User: A phenylalanine of the target, flanked by a methionine and a leucine, lies against both a helix and a loop of this 82-residue minibinder. The target is an EF-hand domain-containing protein from Bilateria.

Target sequence: MAEQLTEEQITEYKEAFALFDKDDDGSIKTKELGTIMRSLGQNPTEADLKDMINEVDPDGNGTIDFSGFLIVMATKMKSTDSDEEIRDAFRVFDKAGDGFISTAKLRHVMTSLGEKLTDEEVDEMIREADMNGDGQVNYEAFAQMLTAK

Starting binder: SPSSRRRRERIFLLKFRLRTLSGRPVTVDVVVIDRDGRLTPTARFVPEGRSRRDLTPRERREYRFFAQLAAFVAAVQVARAL

Co-folded model of the target and the binder:
Amino acid sequence: MAEQLTEEQITEYKEAFALFDKDDDGSIKTKELGTIMRSLGQNPTEADLKDMINEVDPDGNGTIDFSGFLIVMATKMKSTDSDEEIRDAFRVFDKAGDGFISTAKLRHVMTSLGEKLTDEEVDEMIREADMNGDGQVNYEAFAQMLTAK
Amino acid sequence: SPSSRRRRERIFLLKFRLRTLSGRPVTVDVVVIDRDGRLTPTARFVPEGRSRRDLTPRERREYRFFAQLAAFVAAVQVARAL
């Protein structure tokens, strides 16, 4: 499911990233991505680089942080079936085992992970997930709907 | 030294293919960094068949929500694996 980087990979990637982090601010220029990847033994085409940059710098800032660099290095990972994983994640908060999570709890979960969604972003989606308007989300049905392929 | 060992990072990579509530396919890449049991997920979404620049504000909010959902799921999966 999750792929863990080895200690050797982490060290190698951090050292390569640090060489191009000129201001020691945790970011590198996207134009350097090909050079960094080649230093790590890869040989991306120009088309590959354009696709990777579009994934990690979609707003065109010209920079990526270490997490964005790691996403590029992981591009070839296989995707997974997500519906049981989504259900399992919500079950952490459903001690009664009812198959529901309150909209208040869902809001808390969506706003607690460090990246900040606006209240508008959260409210709009929670309203759609609360199909009955009763302040409860059936996360079992929610998970099934999100992974229906 | 024991304290230096306790500051060791673990890094996990996950990739999700989801549909939004509007039925739009999206790929979400998640990196989870574990620093002494403190998990910090970072997610990036890729709308399938669409340019990110062409998204309406409503569509962008929808994709960001499901990217954050994937980040949450990834953090739970990593926590359970530890």
């Amino acid at each position: 499911m999750a792929e863990q980087l080895t200690e050797e990979q982490i060290t190698e990637y951090k050292e390569a990233f640090a060489l191009f982090d000129k201001d020691d601010d945790g970011s590198i220029k996207t134009k350097e991505l090909g050079t960094i990847m080649r230093s790590l033994g890869q040989n991306p085409t120009e088309a590959d680089l354009k696709d990777m940059i579009n994934e990690v710098d979609p707003d065109g800032n010209g920079t990526i942080d270490f997490s964005g660099f790691l996403i590029v290095m992981a591009t070839k990972m296989k995707s997974t079936d997500s519906d049981e994983e989504i259900r399992d994640a919500f079950r952490v908060f459903d001690k009664a085992g009812d198959g529901f999570i309150s909209t208040a709890k869902l809001r808390h979960v969506m706003t607690s992970l460090g990246e900040k969604l606006t209240d508008e972003e959260v409210d709009e989606m929670i309203r759609e997930a609360d199909m009955n308007g009763d302040g409860q989300v059936n996360y079992e049905a929610f998970a099934q709907m999100l992974t229906a392929k | 030294s024991p304290s230096s060992r306790r500051r060791r990072e673990r890094i996990f990579l996950l990739k999700f293919r989801l549909r939004t509530l509007s039925g739009r396919p999206v790929t979400v890449d998640v990196v989870v960094i574990d620093r002494d049991g403190r998990l910090t997920p970072t997610a990036r979404f890729v709308p399938e068949g669409r340019s990110r620049r062409d998204l309406t504000p409503r569509e962008r909010r929808e994709y960001r929500f499901f990217a954050q959902l994937a980040a949450f799921v990834a953090a739970v999966q990593v926590a359970r694996a530890l």

How do the two meet?

Advisor: That phenylalanine is F142, part of a hydrophobic surface in the target's C-terminal half that holds the binder's helix. The binder's strands lie against the N-terminal half. Every structure and effect here is a prediction, with no binding measurements behind it. Each mutant of the binder is compared with the parent sequence, the best design so far.

User: Binder L69, in the helix, rests on target F90 and M110. What does L69E do?

Advisor: It is predicted to destabilize the complex severely. The mutant has no reliable binding arrangement, probably because burying a carboxylate among nonpolar side chains is costly.

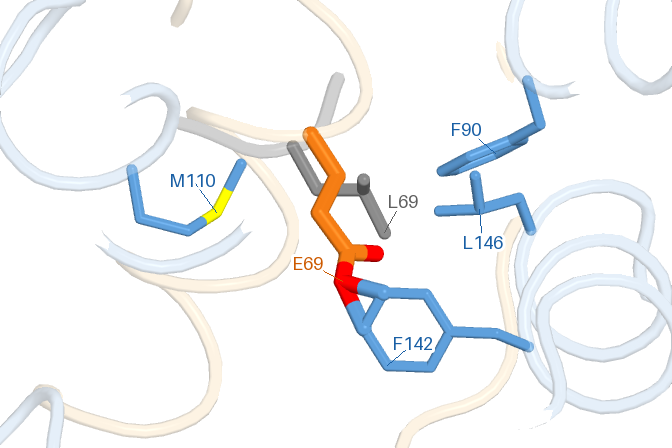
L69E near target F90, M110, F142 and L146, with the old side chain gray, the new one orange and target residues blue. Dashes in these pictures mark polar contacts in a single prediction; the discussion ignores those that don't recur across predictions.

User: What about V46S+E62F? V46, in the third strand, touches target E55, and helical E62 touches target M125.

Advisor: The pair is expected to hurt. Its placement on the target is too uncertain to read contacts from, or to blame either mutation.

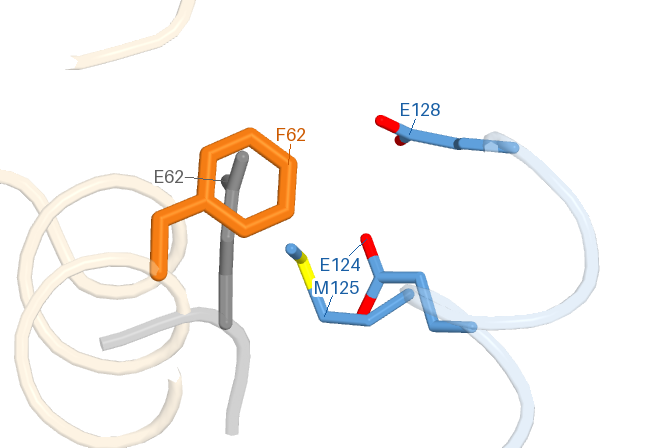
E62F beside target E124, M125 and E128.

User: And L21F+D29L? Loop residue L21 meets target E128, A129, F142 and M145. D29, in the second strand, lies on target I71, close to E55.

Advisor: The predicted effect is positive, and this becomes the parent sequence. F21 keeps those partners and adds target M125, while L29 lies across target I71, A74 and T75. Binder L69 also reaches target F142 and L146. A fuller pocket and relief of repulsion from E55 could both contribute.

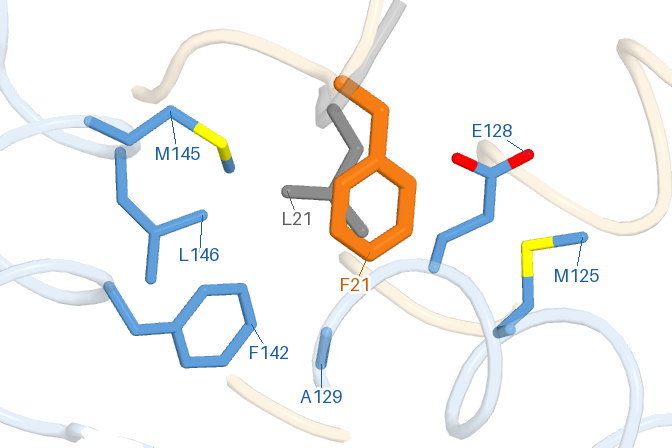
L21F among target M125, E128, A129, F142 and M145.

User: What happens with A43L+L69F? A43, in the third strand, only grazes target E115, while L69 sits among target F90, M110, F142 and L146.

Advisor: This is predicted to be deleterious. L43 finds no lasting partner. F69 adds target I86, but binder Q68 loses a hydrogen bond to the target backbone and R44 loses its salt bridge to target E115. The ring may be wedging the helix out of position, though A43L could share the blame.

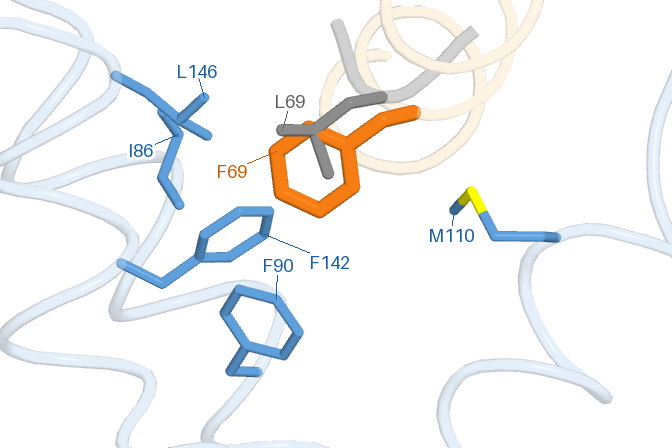
L69F among target I86, F90, M110, F142 and L146.

User: R44, in the third strand, has that salt bridge and also leans on target I71. How does R44H fare?

Advisor: It is predicted to be neutral, so the parent sequence stays. Histidine touches target V56 and I71 without the salt bridge, suggesting that this charge pair is dispensable.

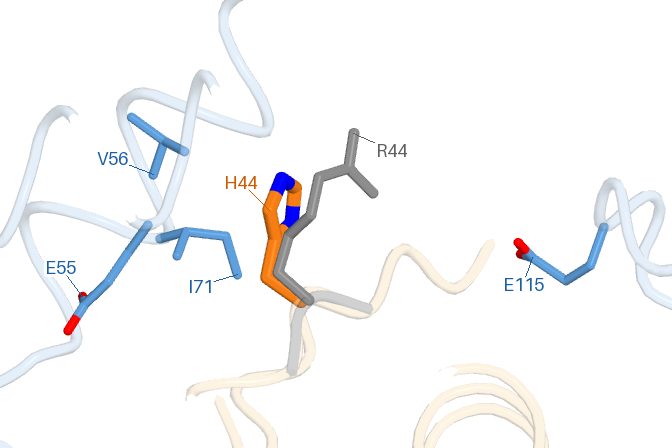
R44H near target E55, V56, I71 and E115.

User: What of L14R+Q68D? L14, in the first strand, touches target A2. Helical Q68 hydrogen-bonds to the backbone of target M110, L113 and E115 and contacts L117.

Advisor: Together they are predicted to stabilize the complex, and both are carried forward. R14 reaches target M1, A2 and T80 and forms a salt bridge with E85. D68 gives up the hydrogen bonds and only brushes the target. The arginine's longer reach and complementary charge are the likelier source of the gain, though the pair does not prove it.

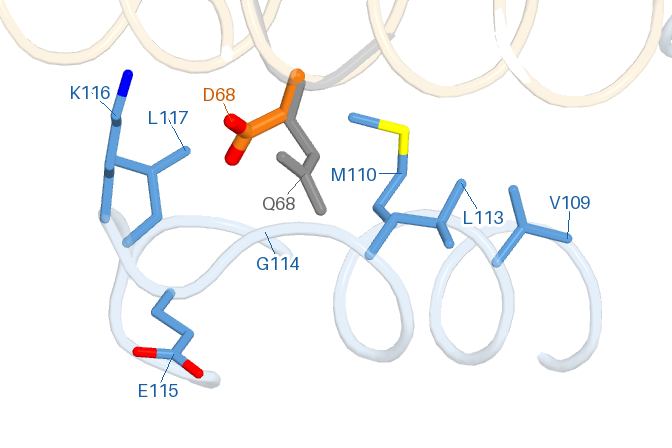
Q68D beside target M110, L113, E115 and L117.

User: How about S4R+F21L? Loop residue S4 has no regular partner, and F21 occupies the pocket around target M125 and F142.

Advisor: The predicted effect is strongly negative. R4 remains unengaged, L21 falls short of target M125, and binder L69 loses target L146. Underfilling the pocket is the natural explanation, although S4R is not tested separately.

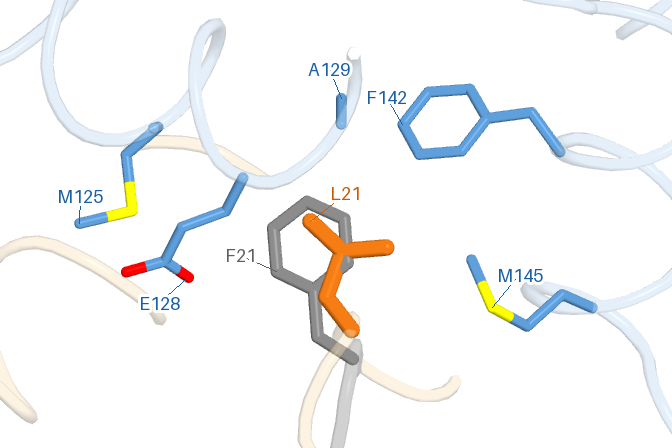
F21L among target M125, E128, A129, F142 and M145.

User: And R14L+F65Y? R14 pairs with target E85, and helical F65 lies on target M110, L117 and M125.

Advisor: This mutant is expected to hurt a great deal. L14 retains only target A2. Y65 keeps the same neighbours, but binder F21 loses target A129, and R58 and E62 lose target M125. Either the missing salt bridge or a hydroxyl forced into a nonpolar patch could be responsible.

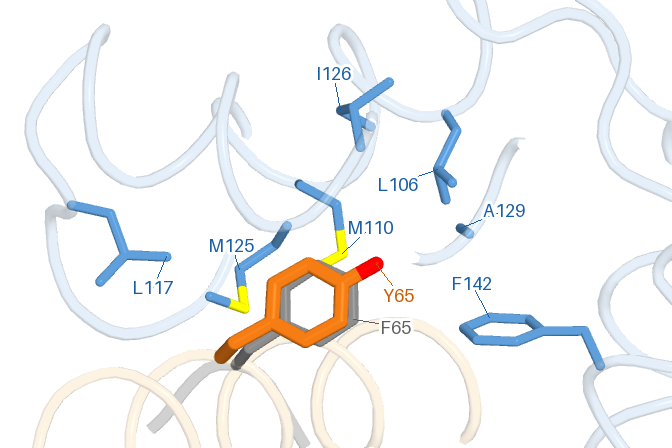
F65Y near target M110, L117, M125 and F142.

User: R80, at the end of the helix, has only glancing contact with target D88. What does R80L do?

Advisor: No real change is predicted, and it is not kept. Leucine settles against target V92, apparently trading one minor peripheral contact for another.

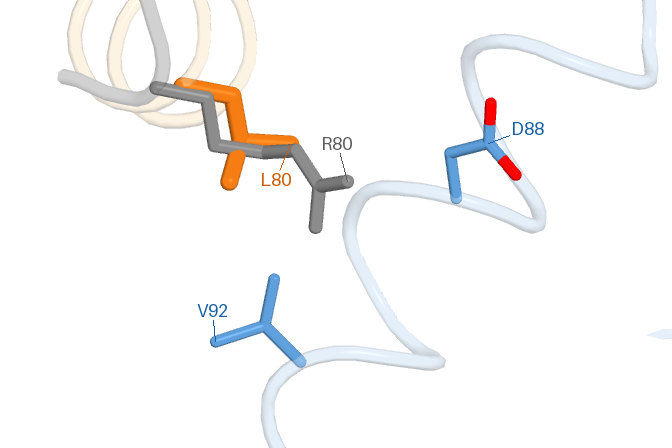
R80L near target D88 and V92.

User: What about F12L+L69M? F12, in the first strand, touches target Q4, and L69 sits in its pocket by target F90 and F142.

Advisor: The combination is predicted to destabilize the complex. L12 meets target A2, E3 and Q4, and M69 keeps the leucine's partners, so the contacts offer little explanation. Methionine's flexibility may carry a cost, as may losing the ring at position 12.

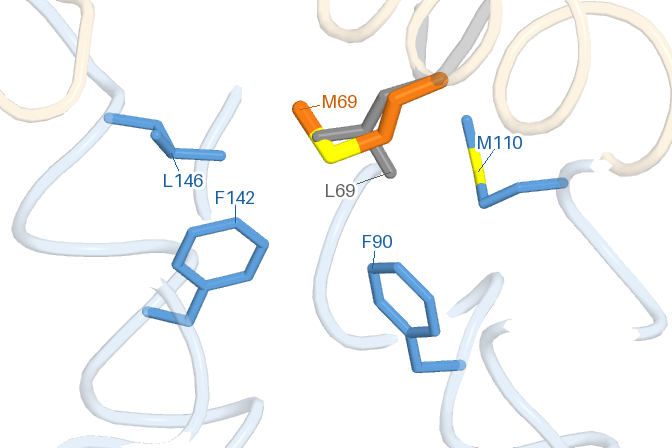
L69M among target F90, M110, F142 and L146.

User: V46 rests against target E55. How does V46R compare?

Advisor: The predicted effect is neutral, leaving the parent sequence unchanged. Arginine forms a salt bridge with target E55, but water probably competes for these charges, leaving little net gain.

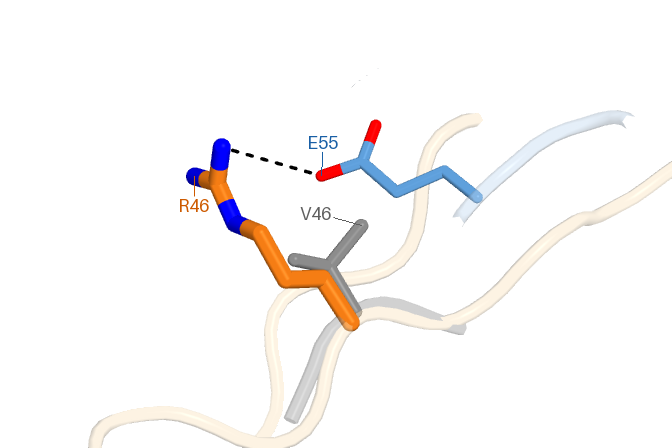
V46R beside target E55.

User: And L29N+Q77E? L29 covers target I71, A74 and T75, while helical Q77 touches target E85.

Advisor: These are expected neither to help nor to hurt, and are dropped. N29 hydrogen-bonds to target E55 and still touches I71 and T75. E77 reaches target M1 and A2 but brings a negative charge near E85, and binder R14 loses its salt bridge there. Gains and losses may cancel. Position 29 does not seem to require a hydrophobic residue.

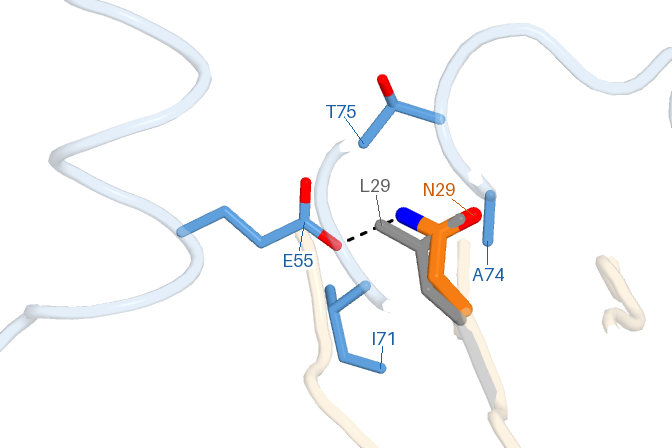
L29N near target E55, I71, A74 and T75.

User: What follows from L13V+F66Q? L13, in the first strand, pairs its backbone with target E3 and contacts L5, A74 and M77. Helical F66 lies on target F142 and L146.

Advisor: They are predicted to be highly deleterious. V13 preserves the backbone pairing and its neighbours, whereas Q66 loses target F142 and scarcely reaches L146. Replacing an aromatic ring with a polar amide on this nonpolar surface is the likelier cause, though valine may contribute.

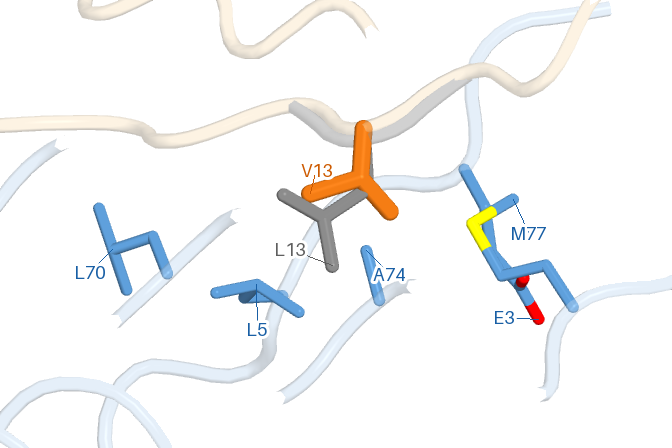
L13V near target E3, L5, A74 and M77.

User: How about R58Y+R80V? Helical R58 forms salt bridges with target E124 and E128 and touches M125. R80 skims target D88.

Advisor: The predicted effect is negligible, so neither is retained. Y58 lies against target E124 and M125, and V80 just reaches target V92. The ring's packing may make up for the lost salt bridges.

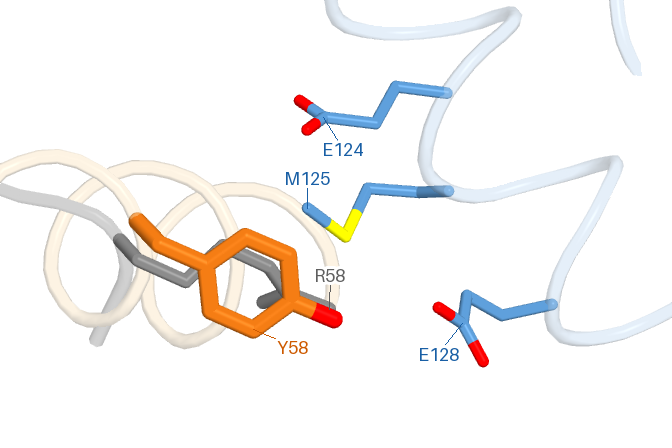
R58Y beside target E124, M125 and E128.

User: And F21W+I33L? F21 sits between target M125, A129, F142 and M145. I33, in the second strand, lightly touches target L70.

Advisor: This pair is expected to hurt. W21 has the same partners as phenylalanine, L33 has no steady ones, and binder L69 loses target L146. Tryptophan may be too bulky for the pocket, although I33L cannot be ruled out.

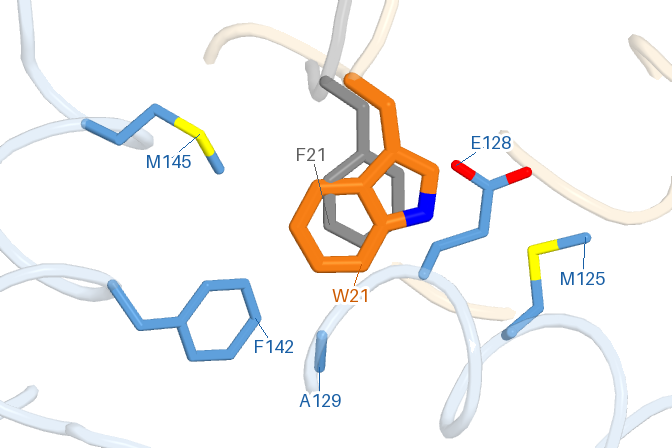
F21W among target M125, E128, A129, F142 and M145.

User: What does R8W+L13K do? Loop residue R8 forms a salt bridge with target E7, and L13 nestles among target L5, A74 and M77.

Advisor: The predicted effect is negative. W8 loses the salt bridge and hardly meets target E7. K13 keeps the backbone pairing but puts a charge among nonpolar residues, and binder L29 loses target A74. Either mutation could account for the result.

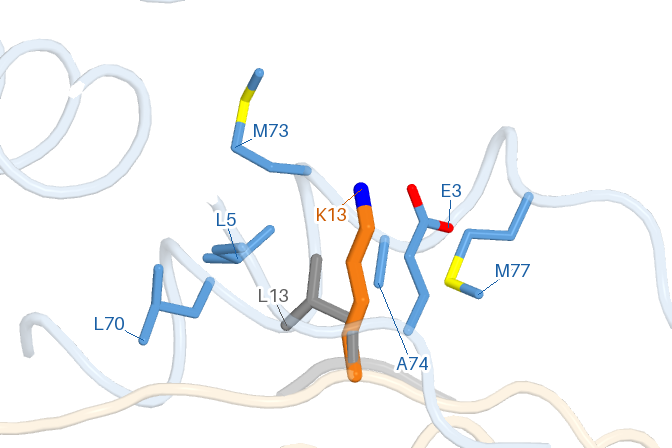
L13K near target E3, L5, A74 and M77.

User: A70, in the helix, makes no consistent target contact. What about A70G?

Advisor: It is predicted to be beneficial and joins the parent sequence. Glycine has no steady target contact either, so the contacts do not explain this. Glycine usually weakens helices, but it might let this one settle more closely within the binder.

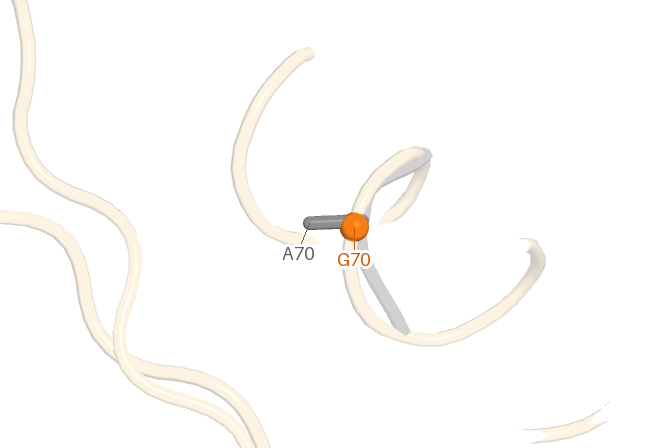
A70G, with no target residue close enough to be drawn.

User: And R52G+Q77F? Loop residue R52 brushes target N54, E55 and P58, while Q77 touches target M1 and E85.

Advisor: These are predicted to destabilize the complex. G52 makes no lasting contact, F77 touches only target A2, and binder F66 loses target F142. A looser loop or a displaced helix might be the cause.

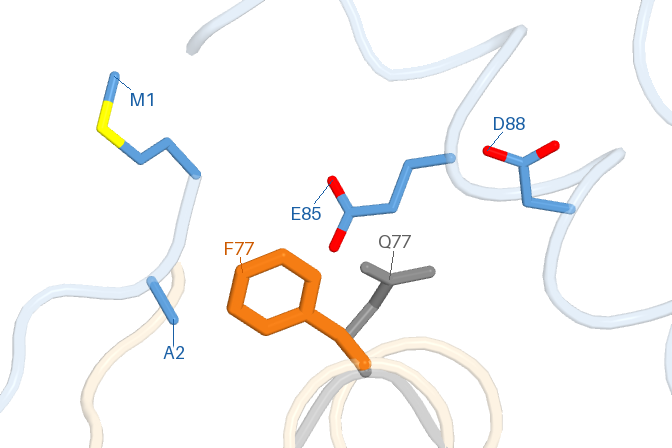
Q77F near target M1, A2, E85 and D88.

User: What about R38E+A81L? Neither R38, in the third strand, nor helical A81 regularly touches the target.

Advisor: They are predicted to be neutral and are left out. Both new side chains also stay clear of the target, which probably explains the indifference.

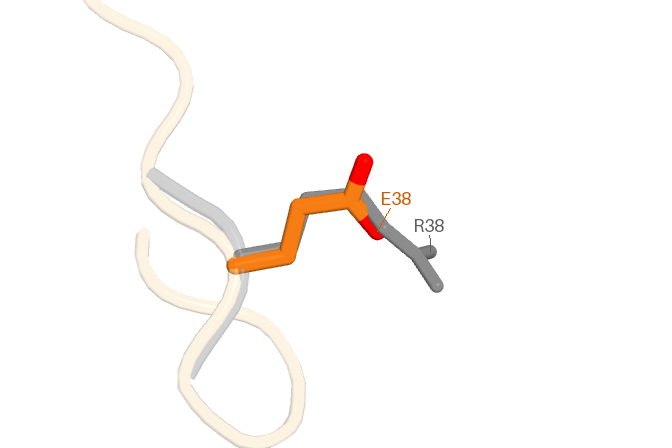
R38E, with no target residue near enough to be shown.

User: Which design comes out best?

Advisor: The one carrying L14R+L21F+D29L+Q68D+A70G. It is predicted to form a far more stable complex than the starting binder, with a confidently modelled interface.

Final binder: SPSSRRRRERIFLRKFRLRTFSGRPVTVLVVVIDRDGRLTPTARFVPEGRSRRDLTPRERREYRFFADLGAFVAAVQVARAL

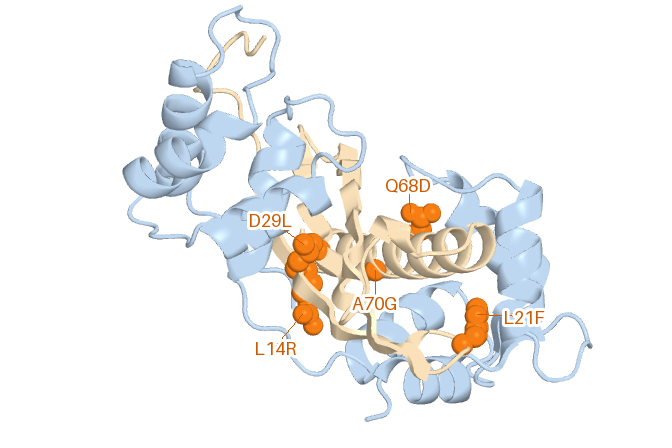
The whole final complex, with the target pale blue, the binder pale orange and side chains that differ from the start as orange spheres.

User: What does this target want from a binder?

Advisor: The predictions favor well-fitted hydrophobic side chains against target F90, M110, M125, F142, M145 and L146. That means binder F21, F65, F66 and L69, with F72 also in contact but never varied. Mutants with a smaller or larger residue at 21, or a more polar one at 65 or 66, fare worse, though each carries another mutation. Leucine is preferred at 69, where glutamate is the clearest thing to avoid.

Along the target's N-terminus, the predictions favor keeping the backbone pairing of binder I11 and L13, with leucine at 13 and an arginine at 14 that reaches target E85. Position 29, near target E55, seems best uncharged. Aspartate at 68 is accommodated, and glycine at 70 is favored for unclear reasons. Salt bridges from binder positions 44, 46, 58 and 80 appear optional, so the predictions give priority to the hydrophobic fit.